The target is a bacterial galactosyldiacylglycerol synthase, possibly a single domain of it.

Target sequence: MIQLYDKETGASLGAITEEQLQFLADQLEEESPQDQDYYINEPTLDAFEEAGADPALVALLRKALGEREEMEIRWAQS

Starting minibinder: QQWRPDAEGRLRPYYNLADPRSRRRLVDFVVRNLGRAATERSVARVMRRLEALAPDGYVSLQMAARAARDVRRQ

Folding the sequences together gives this model.
């Protein structure tokens, strides 16, 4: 199971599946092998929905973003 | 949005600067990312930066979002 964290606060945002992580990597990964950090904002989440993202993943990320304009998240295997 | 294989063969979404419809969608995404800072000038600055960062013409969501953030913070 994959755990998401808010990079700035360290707070756990919840668990996601490997399939959900693969979607994030496909959408967000630059070609740096060290990138586990993703920049998330509302337009990015809208783009995920347009690309057919799992609704559970989008809902988790919208909840994590809350009222903020942007966040960075990271993942770790647990 | 369009898809292309990366170096590892994974299909990844991108904007293609050579395709007018894809370029327009990228501009729309950039405008949304700039928010209140969106002007003809600031959009042009982001687009010039993306053209420099992606000489092959393929721009990822992350590349576009971060470029707009950097211009917004200037």

All structures and outcomes here are computed predictions, and none comes from an experiment.

Problem: What does A65L, in the binder's third helix, do to the starting sequence?

Solution: Predicted affinity decreases. Binder A65 rests against target Y39, and with leucine there the binder has no reliable placement. The larger side chain may be hard to accommodate in this particular sequence. The start remains the parent sequence, on which the next candidate is built.

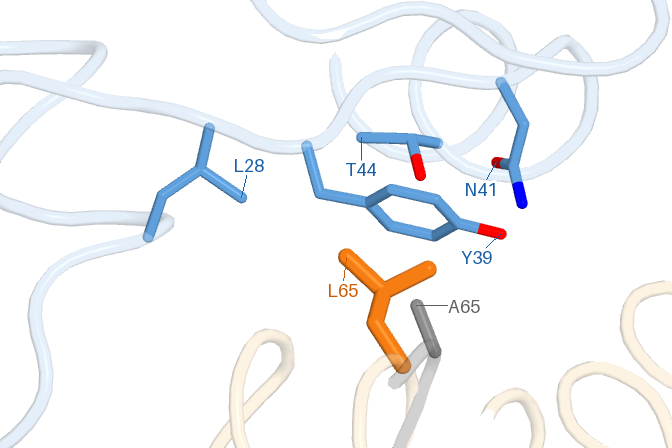
A65L near target L28, Y39, N41 and T44, with the old side chain gray, the new one orange and target residues blue. Each close-up shows one of several predicted models, with close polar atoms joined by dashes; the text counts only contacts that most of the models share.

Problem: Suppose A65L comes together with P5L, in the first strand?

Solution: This candidate is also a poorer predicted binder and is dropped. Binder P5 has no lasting target contact to lose, and the pose is again uncertain, so replacing the proline does not rescue A65L.

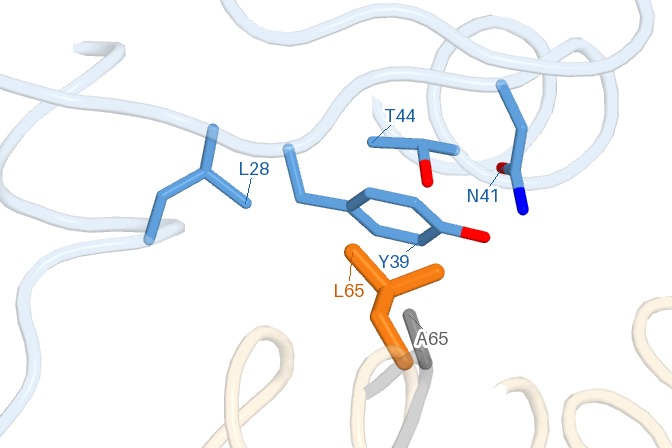
A65L beside target L28, Y39, N41 and T44.

Problem: How does the binder respond to P13T in the second strand and N33S in the first helix?

Solution: Computed binding goes up, and both mutations enter the parent sequence. P13 lies against target D26 and Q27, whereas T13 hydrogen-bonds to Q27, including through its backbone. Threonine offers a hydroxyl and a backbone NH, both absent from proline. S33 keeps the hydrogen bond to target N41 but leaves P43. Elsewhere, binder W3 reaches target A51, and binder R10 and R12 engage D26. The bonding to Q27 is a plausible cause, though neither mutation is tested alone.

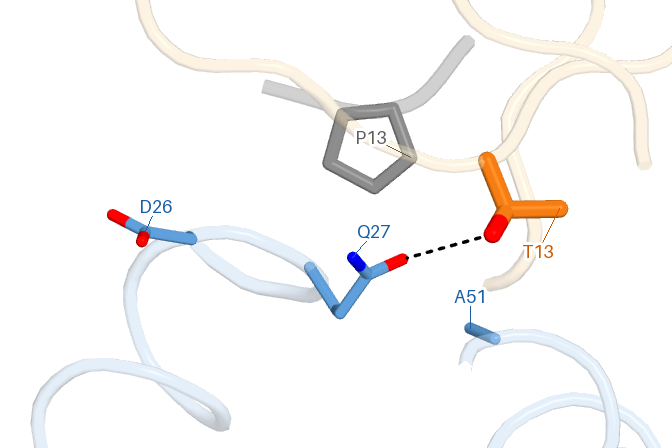
P13T with target D26, Q27 and A51.

Problem: What follows from R12L in the second strand with F29W in the first helix?

Solution: A large predicted loss follows, so the parent sequence stands. In the parent, R12 hydrogen-bonds to the backbone of target D26 and leans on Q27, while F29 covers target P43 and T44. The candidate cannot be placed with confidence. Leucine's side chain donates no hydrogen bond and tryptophan may be too bulky, so either could be responsible.

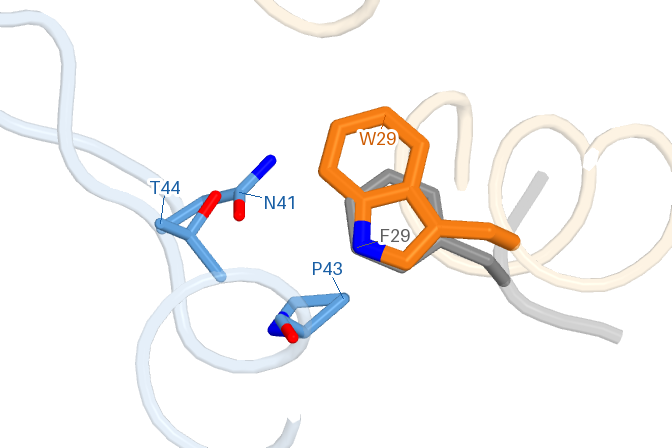
F29W facing target N41, P43 and T44.

Problem: And if F29L is paired with T13D, in the second strand?

Solution: Predicted affinity decreases sharply, and neither mutation is kept. With no trustworthy pose, the reasons are inferences. Aspartate replaces the threonine bonded to target Q27 and brings negative charge toward an acidic stretch, while leucine offers target P43 and T44 less surface than a phenyl ring does.

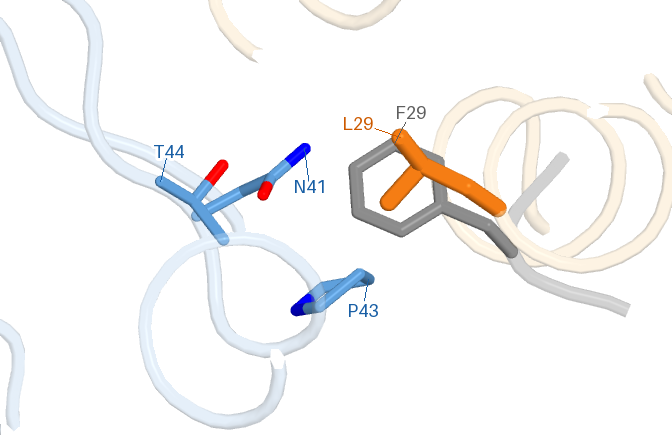
F29L next to target N41, P43 and T44.

Problem: Where do W3H in the first strand and R72L in the third helix take the design?

Solution: Computed binding is about level, and the parent sequence is retained. H3 gives up tryptophan's contact with target A51, and L72 loses the salt bridges to target E69 and E70. New hydrogen bonds, from binder L11 to target Q27 and from binder R66 to the backbone of target D37, may compensate.

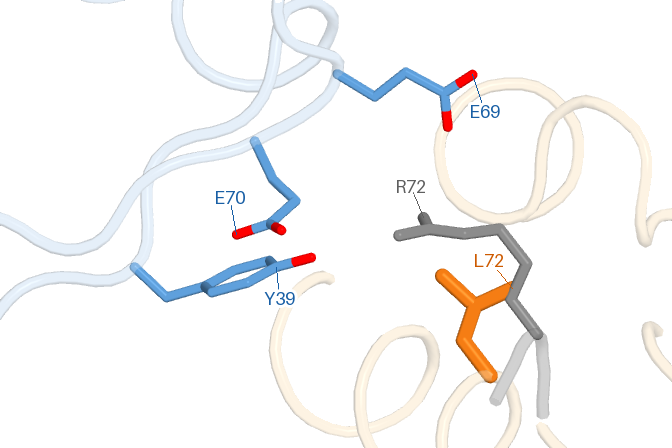
R72L with target Y39, E69 and E70.

Problem: What about R72F, combined with S33G in the first helix?

Solution: The result is a predicted loss, and the pair is discarded. F72 only grazes target E69, where arginine pairs with E69 and E70. G33 has no hydroxyl to bond with target N41, and binder W3 slips off target A51. Since the previous candidate tolerates losing R72, suspicion falls on the glycine, though phenylalanine may contribute.

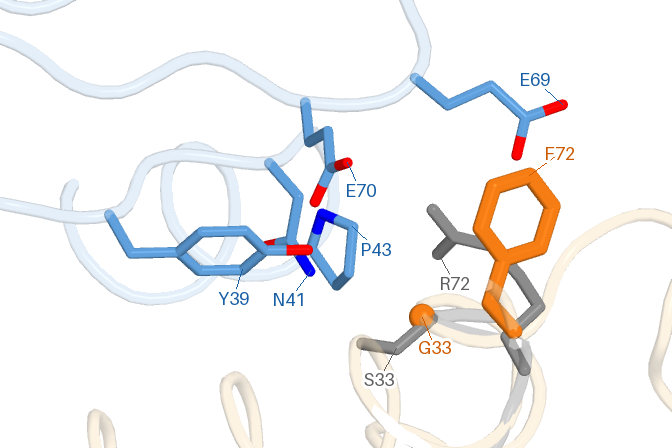
R72F and S33G among target Y39, N41, P43, E69 and E70.

Problem: How does F29L fare alongside R66M, in the third helix?

Solution: Computed binding goes down, leaving the parent sequence unchanged. M66 lies against target Y39 just as arginine does, but L29 merely brushes target P43 and no longer reaches T44. Binder W3 also loses target A51, and binder Q62 loses its hydrogen bond to the Y39 backbone. Thinner packing at position 29 seems the likelier cause.

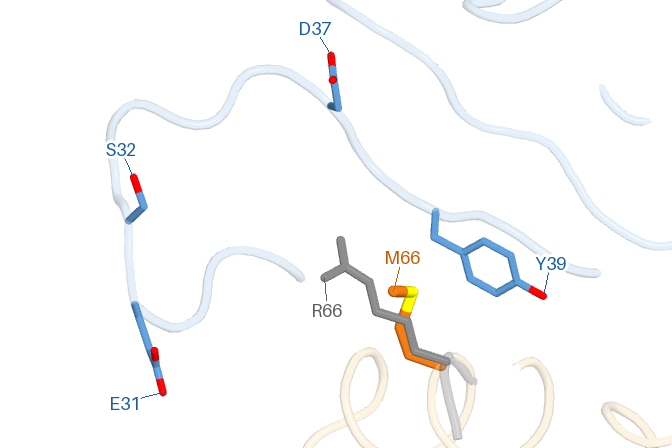
R66M near target E31, S32, D37 and Y39.

Problem: What does A65L do in the current parent sequence, which carries T13 and S33?

Solution: Predicted affinity increases greatly, and L65 is carried forward. Alanine touches only target Y39, while leucine spans Y39 and T44, probably burying more nonpolar surface. That apparently outweighs the contacts lost between binder R12 and target Q27, and between binder Q62 and R66 and target Y39. The same mutation gives a predicted loss in the starting sequence, so its effect depends on P13T, N33S or both, perhaps because they seat the binder differently.

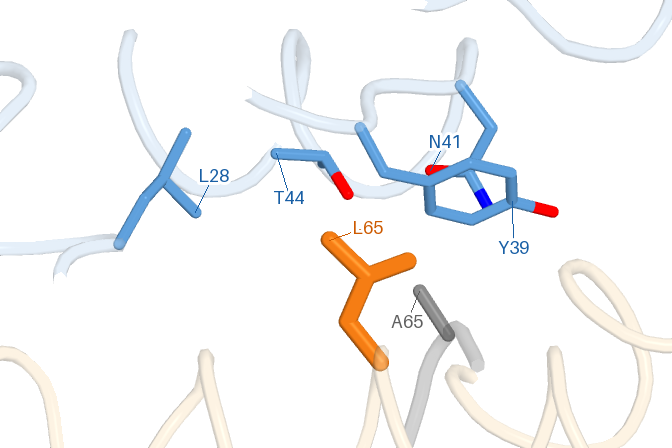
A65L amid target L28, Y39, N41 and T44.

Problem: Next come T13Y in the second strand and Q62K in the third helix. What is their effect?

Solution: They make a poorer predicted binder and are set aside. Y13 keeps the backbone hydrogen bond to target Q27 and reaches A51, but loses threonine's other bond to Q27. K62 stays on target L28 and shifts from E30 to E29, bonding to its backbone, while binder R66 loses its salt bridge to E30. The new contacts seem not to repay the old.

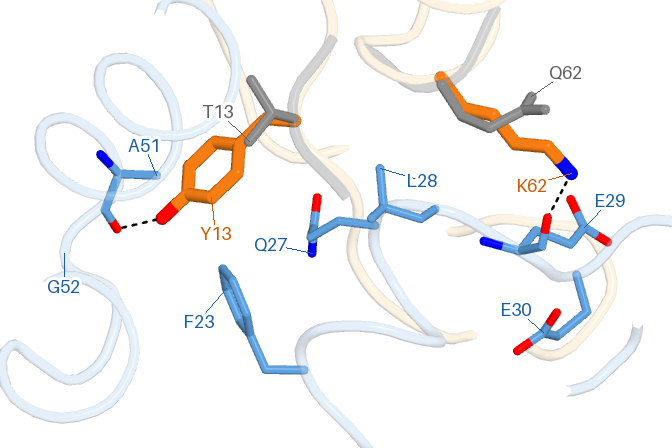
Q62K and T13Y with target Q27, L28, E29, E30 and A51.

Problem: What happens when the first helix takes both R25I and S33G?

Solution: Computed binding goes down steeply, and the parent sequence stays. No dependable pose emerges. Isoleucine cannot reproduce the salt bridge from R25 to target E50, nor glycine the serine's bond to target N41. Glycine may also loosen the helix.

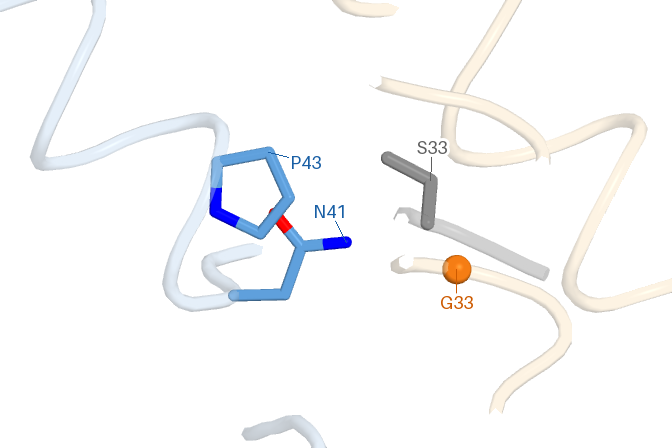
S33G beside target N41 and P43.

Problem: Does reversing a charge in the second strand, with R10E, change anything?

Solution: Predicted affinity is essentially unchanged, and the mutation is not adopted. R10 only skims target D26, and E10 makes no persistent contact, which suggests a peripheral position. Binder R72 also loses its salt bridge to target E70 at no evident cost.

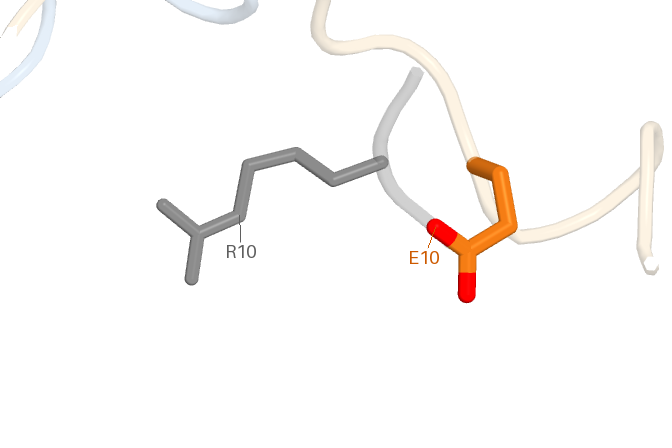
R10E, with the old binder laid onto the new pose and no target residue near enough to draw.

Problem: What comes of W3L in the first strand plus N16D in the second?

Solution: There is a predicted gain, and this candidate becomes the parent sequence. W3 by now has no stable target contact, and L3 lightly touches target Q27 and A51. Position 16 makes no lasting contact as either residue, while binder R10 settles against target E29. These small shifts do not clearly explain the gain or credit either mutation.

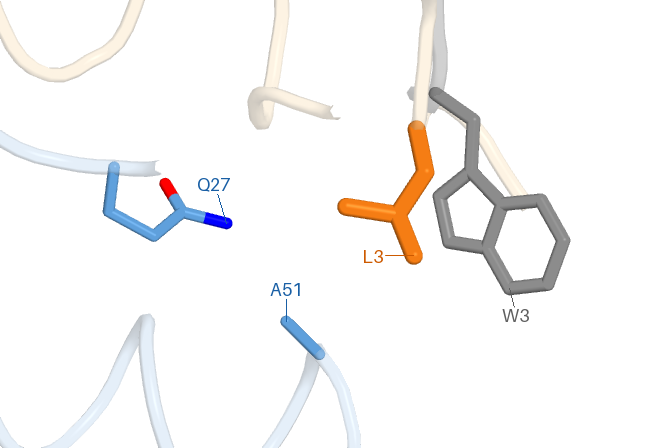
W3L near target Q27 and A51.

Problem: Consider R32Y in the first helix with R36K in the following loop. How do they compare with the parent?

Solution: The candidate is a far poorer predicted binder and goes no further. In the parent, R32 lies on target P43 and forms a salt bridge with D46, and R36 rests against target E69. Lysine preserves charge and tyrosine does not, which points toward position 32, but the new pose is too uncertain to check.

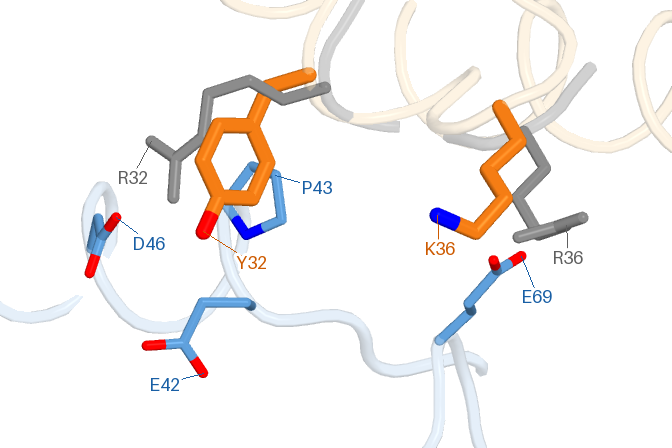
R32Y and R36K with target E42, P43, D46 and E69.

Problem: What does R69V, in the third helix, do by itself?

Solution: Predicted affinity decreases greatly, so R69 stays. Its long side chain lies against target Y39, whereas valine contacts E70 instead. Binder L65 moves off target T44 toward I40 and N41, and binder Q62 regains its bond to the Y39 backbone. A short, branched, neutral residue probably both disturbs this packing and weakens attraction to an acidic surface.

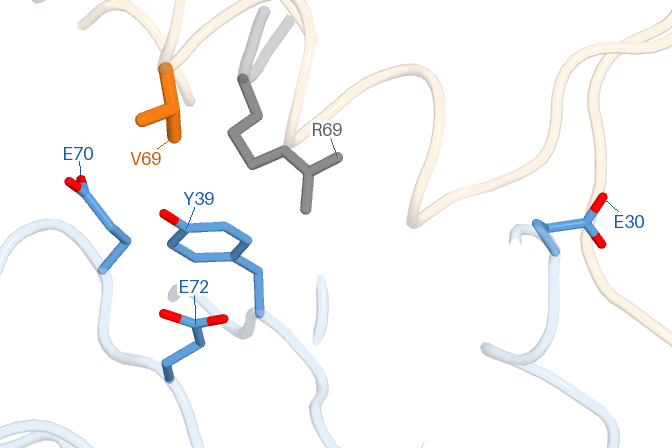
R69V among target E30, Y39, E70 and E72.

Problem: How do R32S in the first helix and R73L in the third play out?

Solution: Computed binding goes down, and the parent sequence is kept. S32 still touches target P43 but loses the salt bridge to D46, and L73 gives up the one to target E72. Binder L65 also leaves target T44, and binder R72 no longer nestles against target E69. Lost charge pairing is a reasonable explanation, although the mutations cannot be separated.

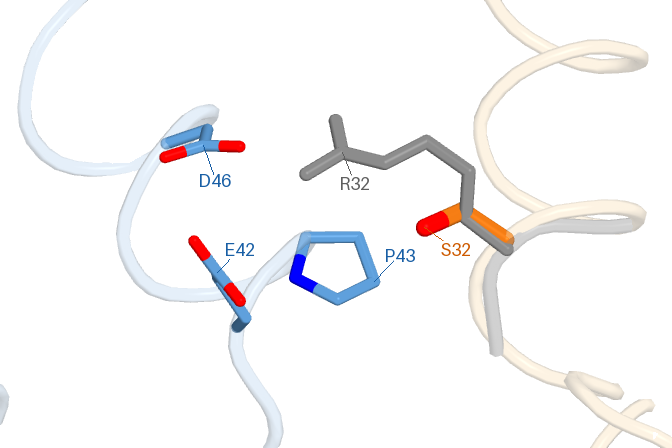
R32S facing target E42, P43 and D46.

The best design carries W3L, P13T, N16D, N33S and A65L. It is a far better predicted binder than the start, with a confidently modelled interface.

Final sequence: QQLRPDAEGRLRTYYDLADPRSRRRLVDFVVRSLGRAATERSVARVMRRLEALAPDGYVSLQMALRAARDVRRQ

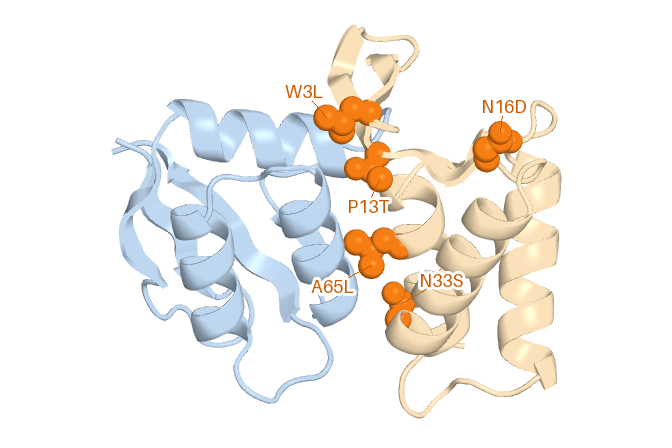
The final complex, with the target pale blue, the binder pale orange and side chains that differ from the start as orange spheres.

So what does this target want from a binder? The predictions favor a packed center, with binder L65 across target Y39 and T44, and the long side chain of binder R69 on Y39. These have the clearest support, since each is tested singly, though leucine helps only once T13 and S33 are present. Around them, binder F29 meets target P43, L61 meets A47 and F48, and Q62 meets L28.

They also favor small hydrogen-bonding residues, threonine at binder position 13 for target Q27 and serine at 33 for N41, with binder R12 bonding to the backbone of D26 and E29. Arginines suit the acidic rim, where binder R25, R32, R72 and R73 pair with target E50, D46, E69 and E72, respectively. Binder positions 10 and 72 appear more tolerant.

The predictions argue against valine at binder position 69. On the weaker evidence of paired mutations, they also disfavor glycine at 33, aspartate or tyrosine at 13, leucine or tryptophan at 29, and removing the arginines at 12, 25 or 32.